Designing a minibinder for a Leptospira anti-anti-sigma factor

Target, possibly one domain of the protein: MVTKTLEEGCYRIESNRLDVYSAASLEEDMTNIFEKGVTSLYLDFSNVEEVSSSVLGLLLYKKMIYGKKGVRLLLINVNPQIQKILRILNLNAHLLL

Starting binder, 63 residues: HETKEERERREGAEAIVRSFEAQLKEVYRKLKEEGDGEEVDKLRKTARQLSELRGFFLGKLAE

Co-folded model of the target and the binder:
């Protein structure tokens, strides 16, 4: 469900909707990237229009796990609607920087 | 007997749960003050999202 872009450690999400049905595929793809020994993982959200709380929970959990192993996990190109949701939930400082 | 890594994951998830619980408490306090109107719908949506996030991490703690 992700495509490697030209930038180092950057992977574009190819779905406009991230929900409980996409969570397993996303987690598998992230695990495979992490096993390659990256130092940073940037998830490009330019195609993403909707994200569920279950996927946000998954991302925050992976942020915690990867951070303890020295790997940065960040979301980039997040649209304003999703950025507002992240601010309301106090997740913006964890995920957008 | 848990490993250091398992303990750190458990403690991290517990801290995240406590953070969402504190945020929920504040949202519920605001809901009591608002009564009704447009802000009530926003606050209810926020509470639902926070409850779902809390539930996610409680599930991780139960695994």
């Amino acid at each position: 469900m992700v495509t490697k872009t030209l930038e180092e450690g950057c992977y574009r999400i190819e779905s406009n909707r991230l929900d409980v049905y996409s969570a397993a595929s996303l987690e598998e793809d992230m695990t495979n990237i992490f096993e390659k020994g990256v130092t940073s993982l940037y998830l490009d959200f330019s195609n993403v229009e909707e994200v569920s709380s279950s996927v946000l929970g998954l991302l925050l959990y992976k942020k915690m796990i990867y951070g303890k192993k020295g790997v940065r996990l960040l979301l980039i190109n997040v649209n304003p609607q999703i950025q507002k949701i992240l601010r309301i939930l106090n997740l913006n400082a964890h995920l957008l920087l | 007997h848990e490993t250091k890594e398992e303990r750190e994951r458990r403690e991290g998830a517990e801290a995240i749960v406590r953070s969402f619980e504190a945020q929920l408490k504040e949202v519920y306090r605001k809901l009591k003050e608002e009564g009704d109107g447009e802000e009530v719908d926003k606050l209810r949506k926020t509470a639902r999202q926070l409850s779902e996030l809390r539930g996610f991490f409680l599930g991780k703690l139960a695994e």

The site is mostly helical. It offers greasy target residues such as Leu56, Leu60, Tyr61, Leu89 and Leu91, along with polar ones such as Ser53, Lys69 and Asn90. The binder meets it with two helices. Every binding outcome here, like every structure, is computed rather than measured.

Binder Lys42, in the second helix, makes no lasting contact with the target. Would glutamate in its place change predicted binding? Yes, it strengthens it. Glu42 makes no lasting contact either, so contacts do not explain the gain. The substitution is carried forward.

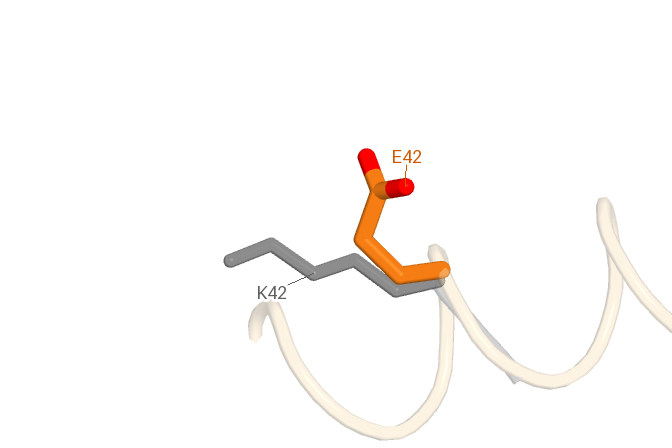
Glutamate (orange) replaces binder Lys42 (gray), with no target residue (blue in these close-ups) near enough to draw. Throughout, dashed lines are the polar contacts of just the one model drawn; the text goes by what most predictions agree on, which may be fewer bonds.

Binder Thr46, in the second helix, rests against target Ile88. With tryptophan in its place, does the modelled binder hold on any differently? Yes, it loses much of its hold, and no reliable placement emerges. The large ring probably cannot fit where threonine sits, and Thr46 stays.

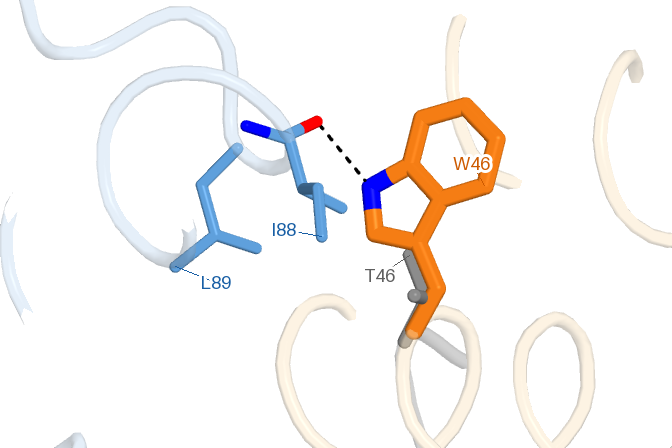
Tryptophan in place of binder Thr46, with target Ile88 and Leu89.

Binder Gln49, a turn further along, touches target Leu89. Is predicted binding tighter, looser or the same with isoleucine in its place? About the same. Ile49 still meets Leu89, though binder Gln23 loses target Asn90 and binder Leu53 loses target Ser53. Extra greasiness seems to bring no net benefit, so Gln49 stays.

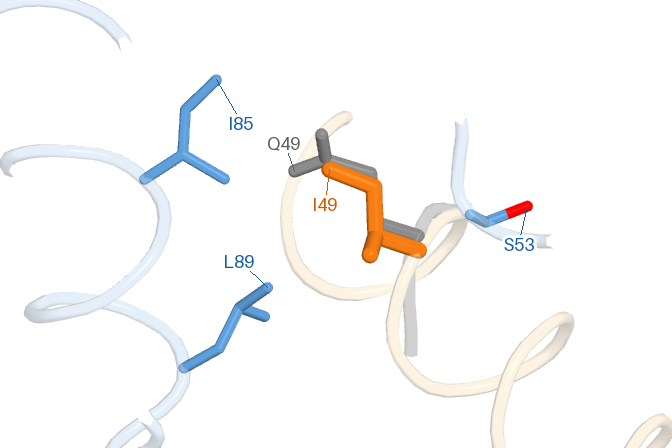
Isoleucine in place of binder Gln49, with target Ser53, Ile85 and Leu89.

Binder Gln23, in the first helix, lies against target Asn90 and hydrogen-bonds to it. How would expected affinity compare with glycine in its place? It is far lower, and the candidate, which finds no dependable pose, is dropped. That hydrogen bond vanishes harmlessly in the Ile49 candidate, so glycine's tendency to loosen helices may be the larger problem.

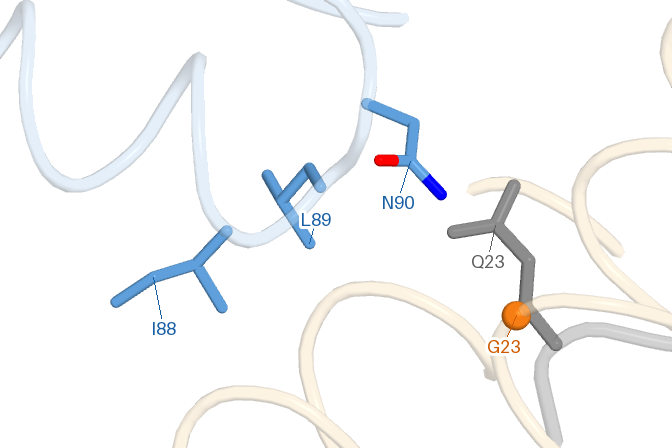
Glycine in place of binder Gln23, with target Ile88, Leu89 and Asn90.

Binder Glu52, in the second helix, touches and hydrogen-bonds to target Ser53. Would phenylalanine in its place alter predicted binding? No, essentially not. The ring lies against target Ser53 and Ser54, and binder Ile16 gains target Met64. However, the hydrogen bond goes, and binder Leu53, Phe56 and Phe57 lose target Ser53, Tyr61 and Gly57 respectively. Gains and losses may cancel, and Glu52 stays.

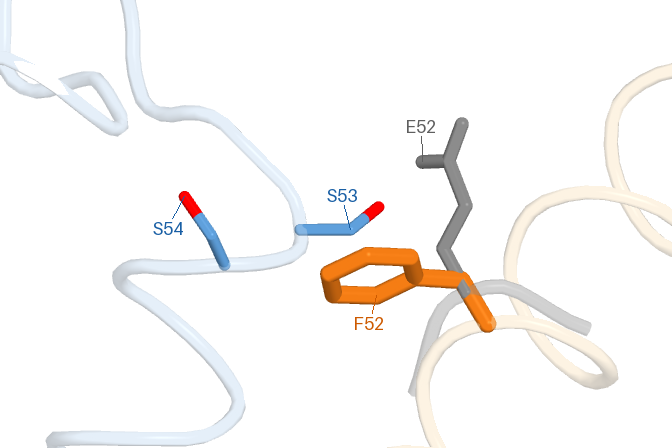
Phenylalanine in place of binder Glu52, with target Ser53 and Ser54.

Binder Ala13, in the first helix, grazes target Met64. If serine takes its place, does the modelled hold change? Yes, the binder holds on better. Ser13 brushes target Tyr61 as well as Met64, perhaps fitting a little more closely, though such faint contacts explain little. It joins Glu42 in the best design so far.

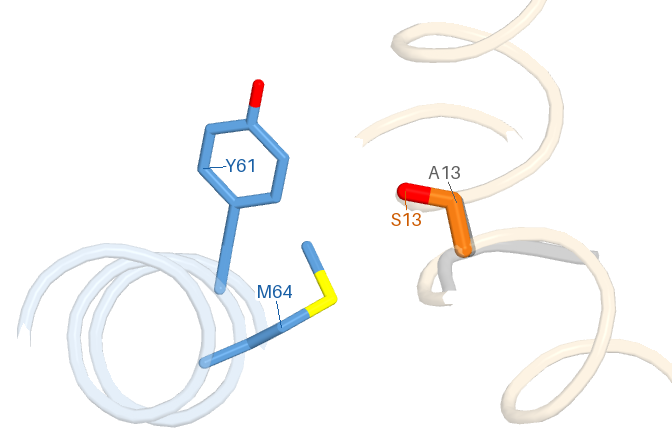
Serine in place of binder Ala13, with target Tyr61 and Met64.

Binder Glu38, in the second helix, has no consistent partner on the target. What is the verdict on lysine in its place: tighter, looser or the same predicted binding? About the same. Lys38 finds no partner either, which may be why the charge reversal matters little. Glu38 stays.

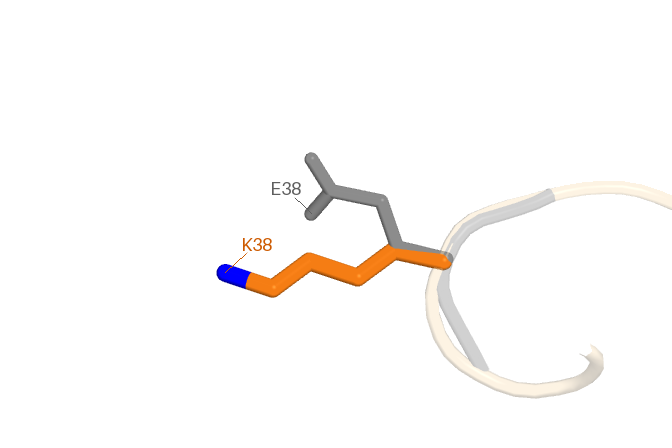
Lysine in place of binder Glu38, with no target residue near enough to draw.

Binder Gly12, in the first helix, just reaches target Met64. Imagine isoleucine in its place: how would computed affinity compare? It is far lower. Ile12 presses against target Met64, Ile65 and Lys68, while binder Phe20 loses target Leu91 and binder Phe56 loses target Tyr61. The added bulk probably wedges the surfaces apart, and Gly12 stays.

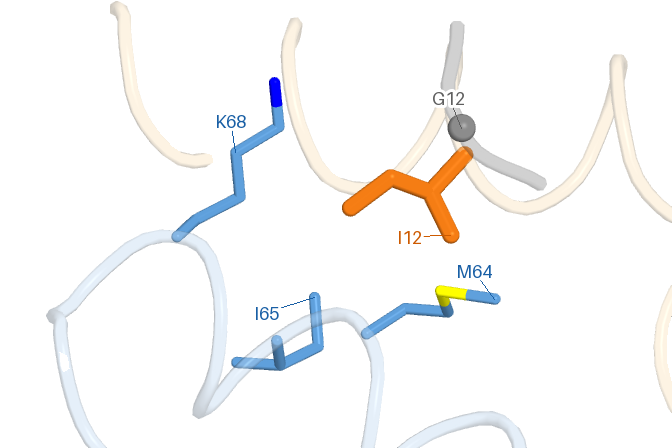
Isoleucine in place of binder Gly12, with target Met64, Ile65 and Lys68.

Binder Leu53, in the second helix, nestles against target Ser53 and Leu56. Would arginine in its place change predicted binding? Yes, it weakens it greatly, leaving no trustworthy arrangement of the pair. A long, charged side chain probably suits this snug, largely greasy spot poorly. Leu53 stays.

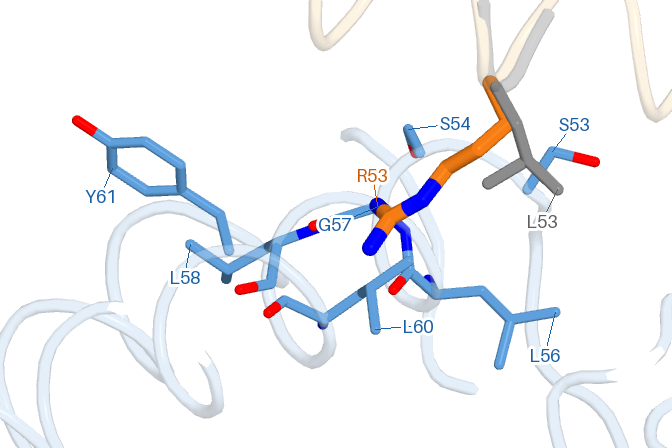
Arginine in place of binder Leu53, laid onto the earlier design's pose, with target residues including Ser53, Leu56, Gly57 and Leu60.

Binder Phe56, in the second helix, covers target Gly57, Leu58 and Tyr61. With leucine in its place, does the modelled binder hold on differently? Yes, far less well. Leu56 meets only target Ser54. A broad, flat ring likely covers the surface over the target's glycine as a branched side chain cannot, and Phe56 stays.

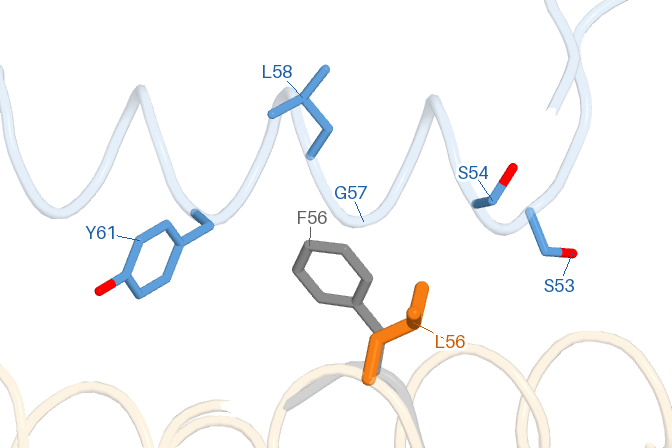
Leucine in place of binder Phe56, with target Ser54, Gly57, Leu58 and Tyr61.

Binder Ile16, in the first helix, contacts target Leu60. Does tryptophan in its place make predicted binding tighter, looser or the same? Tighter. Trp16 keeps Leu60 and reaches target Leu91 and His94, although binder Phe20 gives up Leu60. The larger ring appears to fill space that isoleucine leaves open, and it is carried forward.

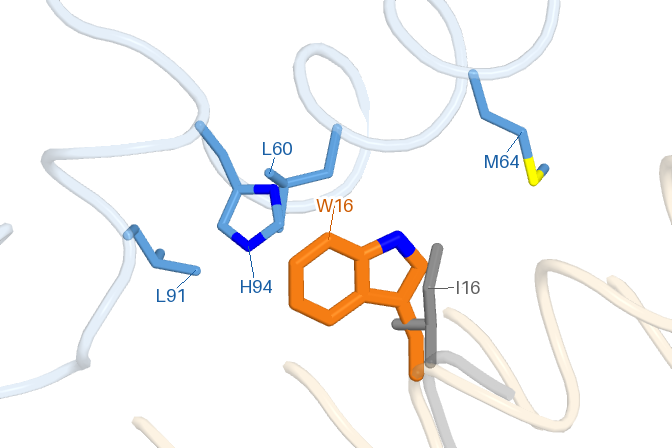
Tryptophan in place of binder Ile16, with target Leu60, Met64, Leu91 and His94.

Binder Glu8, in the first helix, leans on target Lys68. With serine in its place, how would expected affinity compare with the best design so far? It is roughly unchanged. Ser8 only skims Lys68, suggesting that this contact contributes little. Glu8 stays.

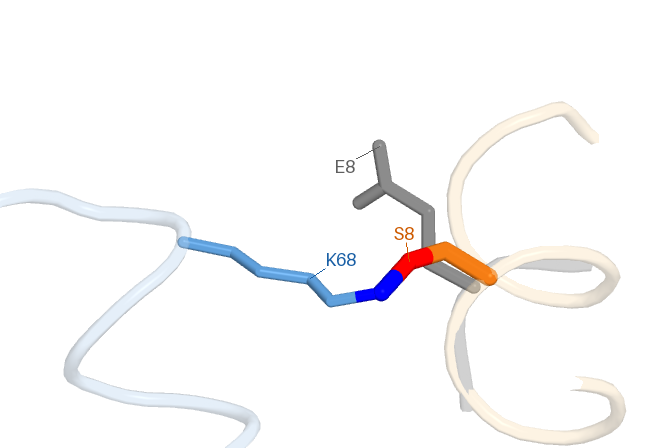
Serine in place of binder Glu8, with target Lys68.

Binder Phe56 still lies across target Gly57, Leu58 and Tyr61. Would tyrosine in its place shift predicted binding? No, not appreciably. Tyr56 keeps the same partners, supporting the idea that the aromatic ring is what counts here. Phe56 is retained.

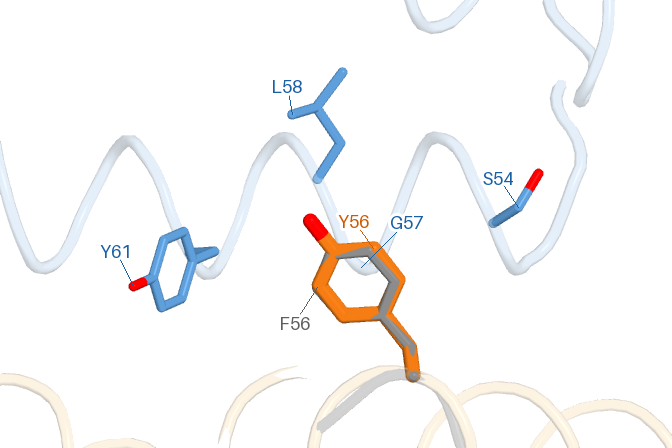
Tyrosine in place of binder Phe56, with target Ser54, Gly57, Leu58 and Tyr61.

Binder Leu53 still sits against target Ser53 and Leu56. If tyrosine takes its place, does the computed hold change? Yes, it falls sharply, and the binder's position becomes uncertain. Since arginine fares similarly, the space probably excludes larger, more polar side chains. Leu53 stays.

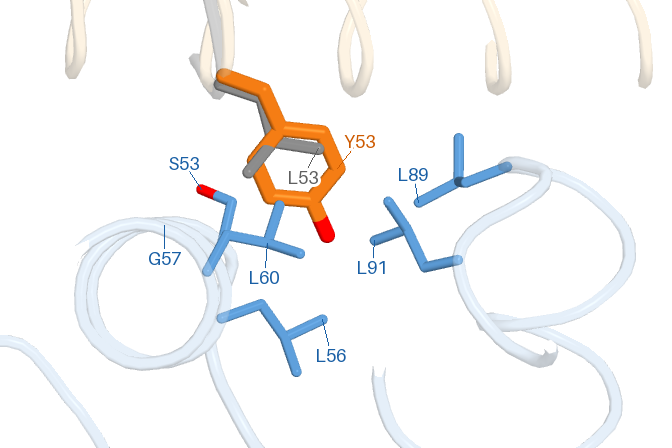
Tyrosine in place of binder Leu53, with target residues including Ser53, Leu56, Leu60 and Leu89.

Binder Phe57, in the second helix, rests on target Leu60 and Tyr61. With tyrosine in its place, is predicted binding tighter, looser or the same? Much looser. Tyr57 still touches Tyr61 and hydrogen-bonds to the target backbone at Gly57 and Tyr61, but leaves Leu60. Binder Glu5 also loses its salt bridge to target Lys69, and binder Phe20 loses target Leu91. Accommodating the hydroxyl may shift the whole binder, and Phe57 stays.

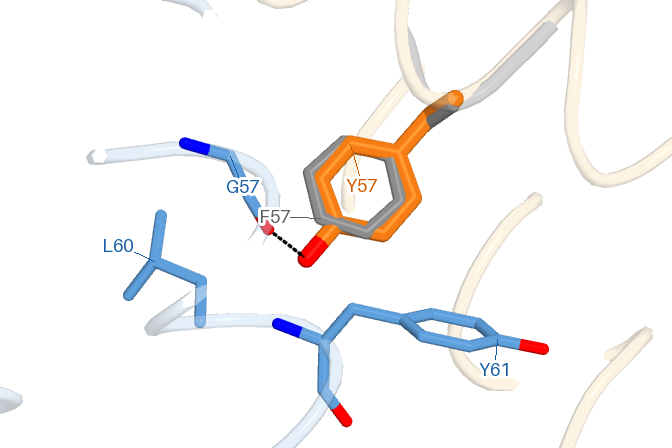
Tyrosine in place of binder Phe57, with target Gly57, Leu60 and Tyr61.

Binder Lys60, late in the second helix, lies along target Tyr61. Imagine glycine in its place: how would expected affinity compare? It is lower. Gly60 keeps no regular contact, so the cost probably reflects lost packing, a floppier helix or both. Lys60 stays.

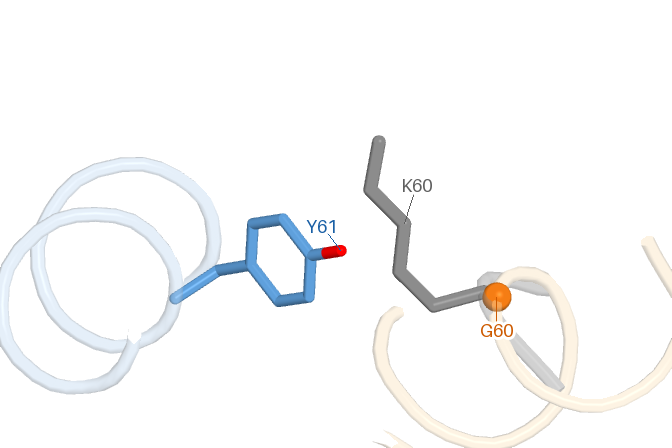
Glycine in place of binder Lys60, with target Tyr61.

The best design overall carries Ser13, Trp16 and Glu42. Its interface is modelled with confidence, and it is predicted to bind far better than the starting binder.

Final binder: HETKEERERREGSEAWVRSFEAQLKEVYRKLKEEGDGEEVDELRKTARQLSELRGFFLGKLAE

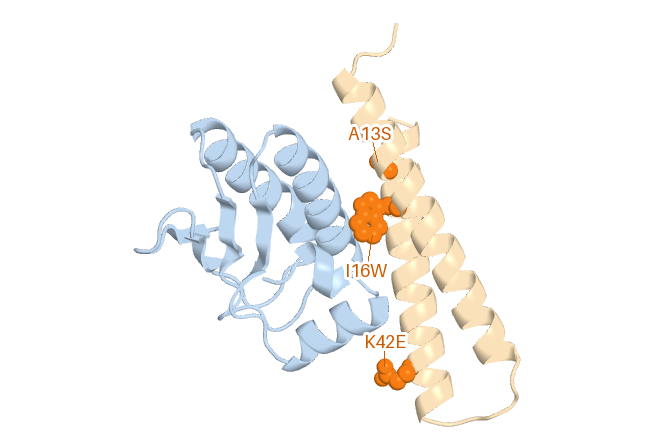
The final complex, with the target pale blue, the binder pale orange and the substituted side chains as orange spheres.

The predictions favor a greasy, aromatic core on the binder: tryptophan at 16 against target Leu60, Leu91 and His94, leucine at 53 against target Leu56, phenylalanine or tyrosine at 56 over target Gly57, and phenylalanine at 57 against target Leu60 and Tyr61. Around that core they favor keeping binder Gln23 and Lys60, with serine at 13 and, for unclear reasons, glutamate at 42. Binder positions 8, 38, 49 and 52 tolerate the substitutions tried, without gain. The predictions argue against bulk at 12 or 46, larger polar side chains at 53, losing the ring at 56, a hydroxyl at 57, and glycine at 23 or 60.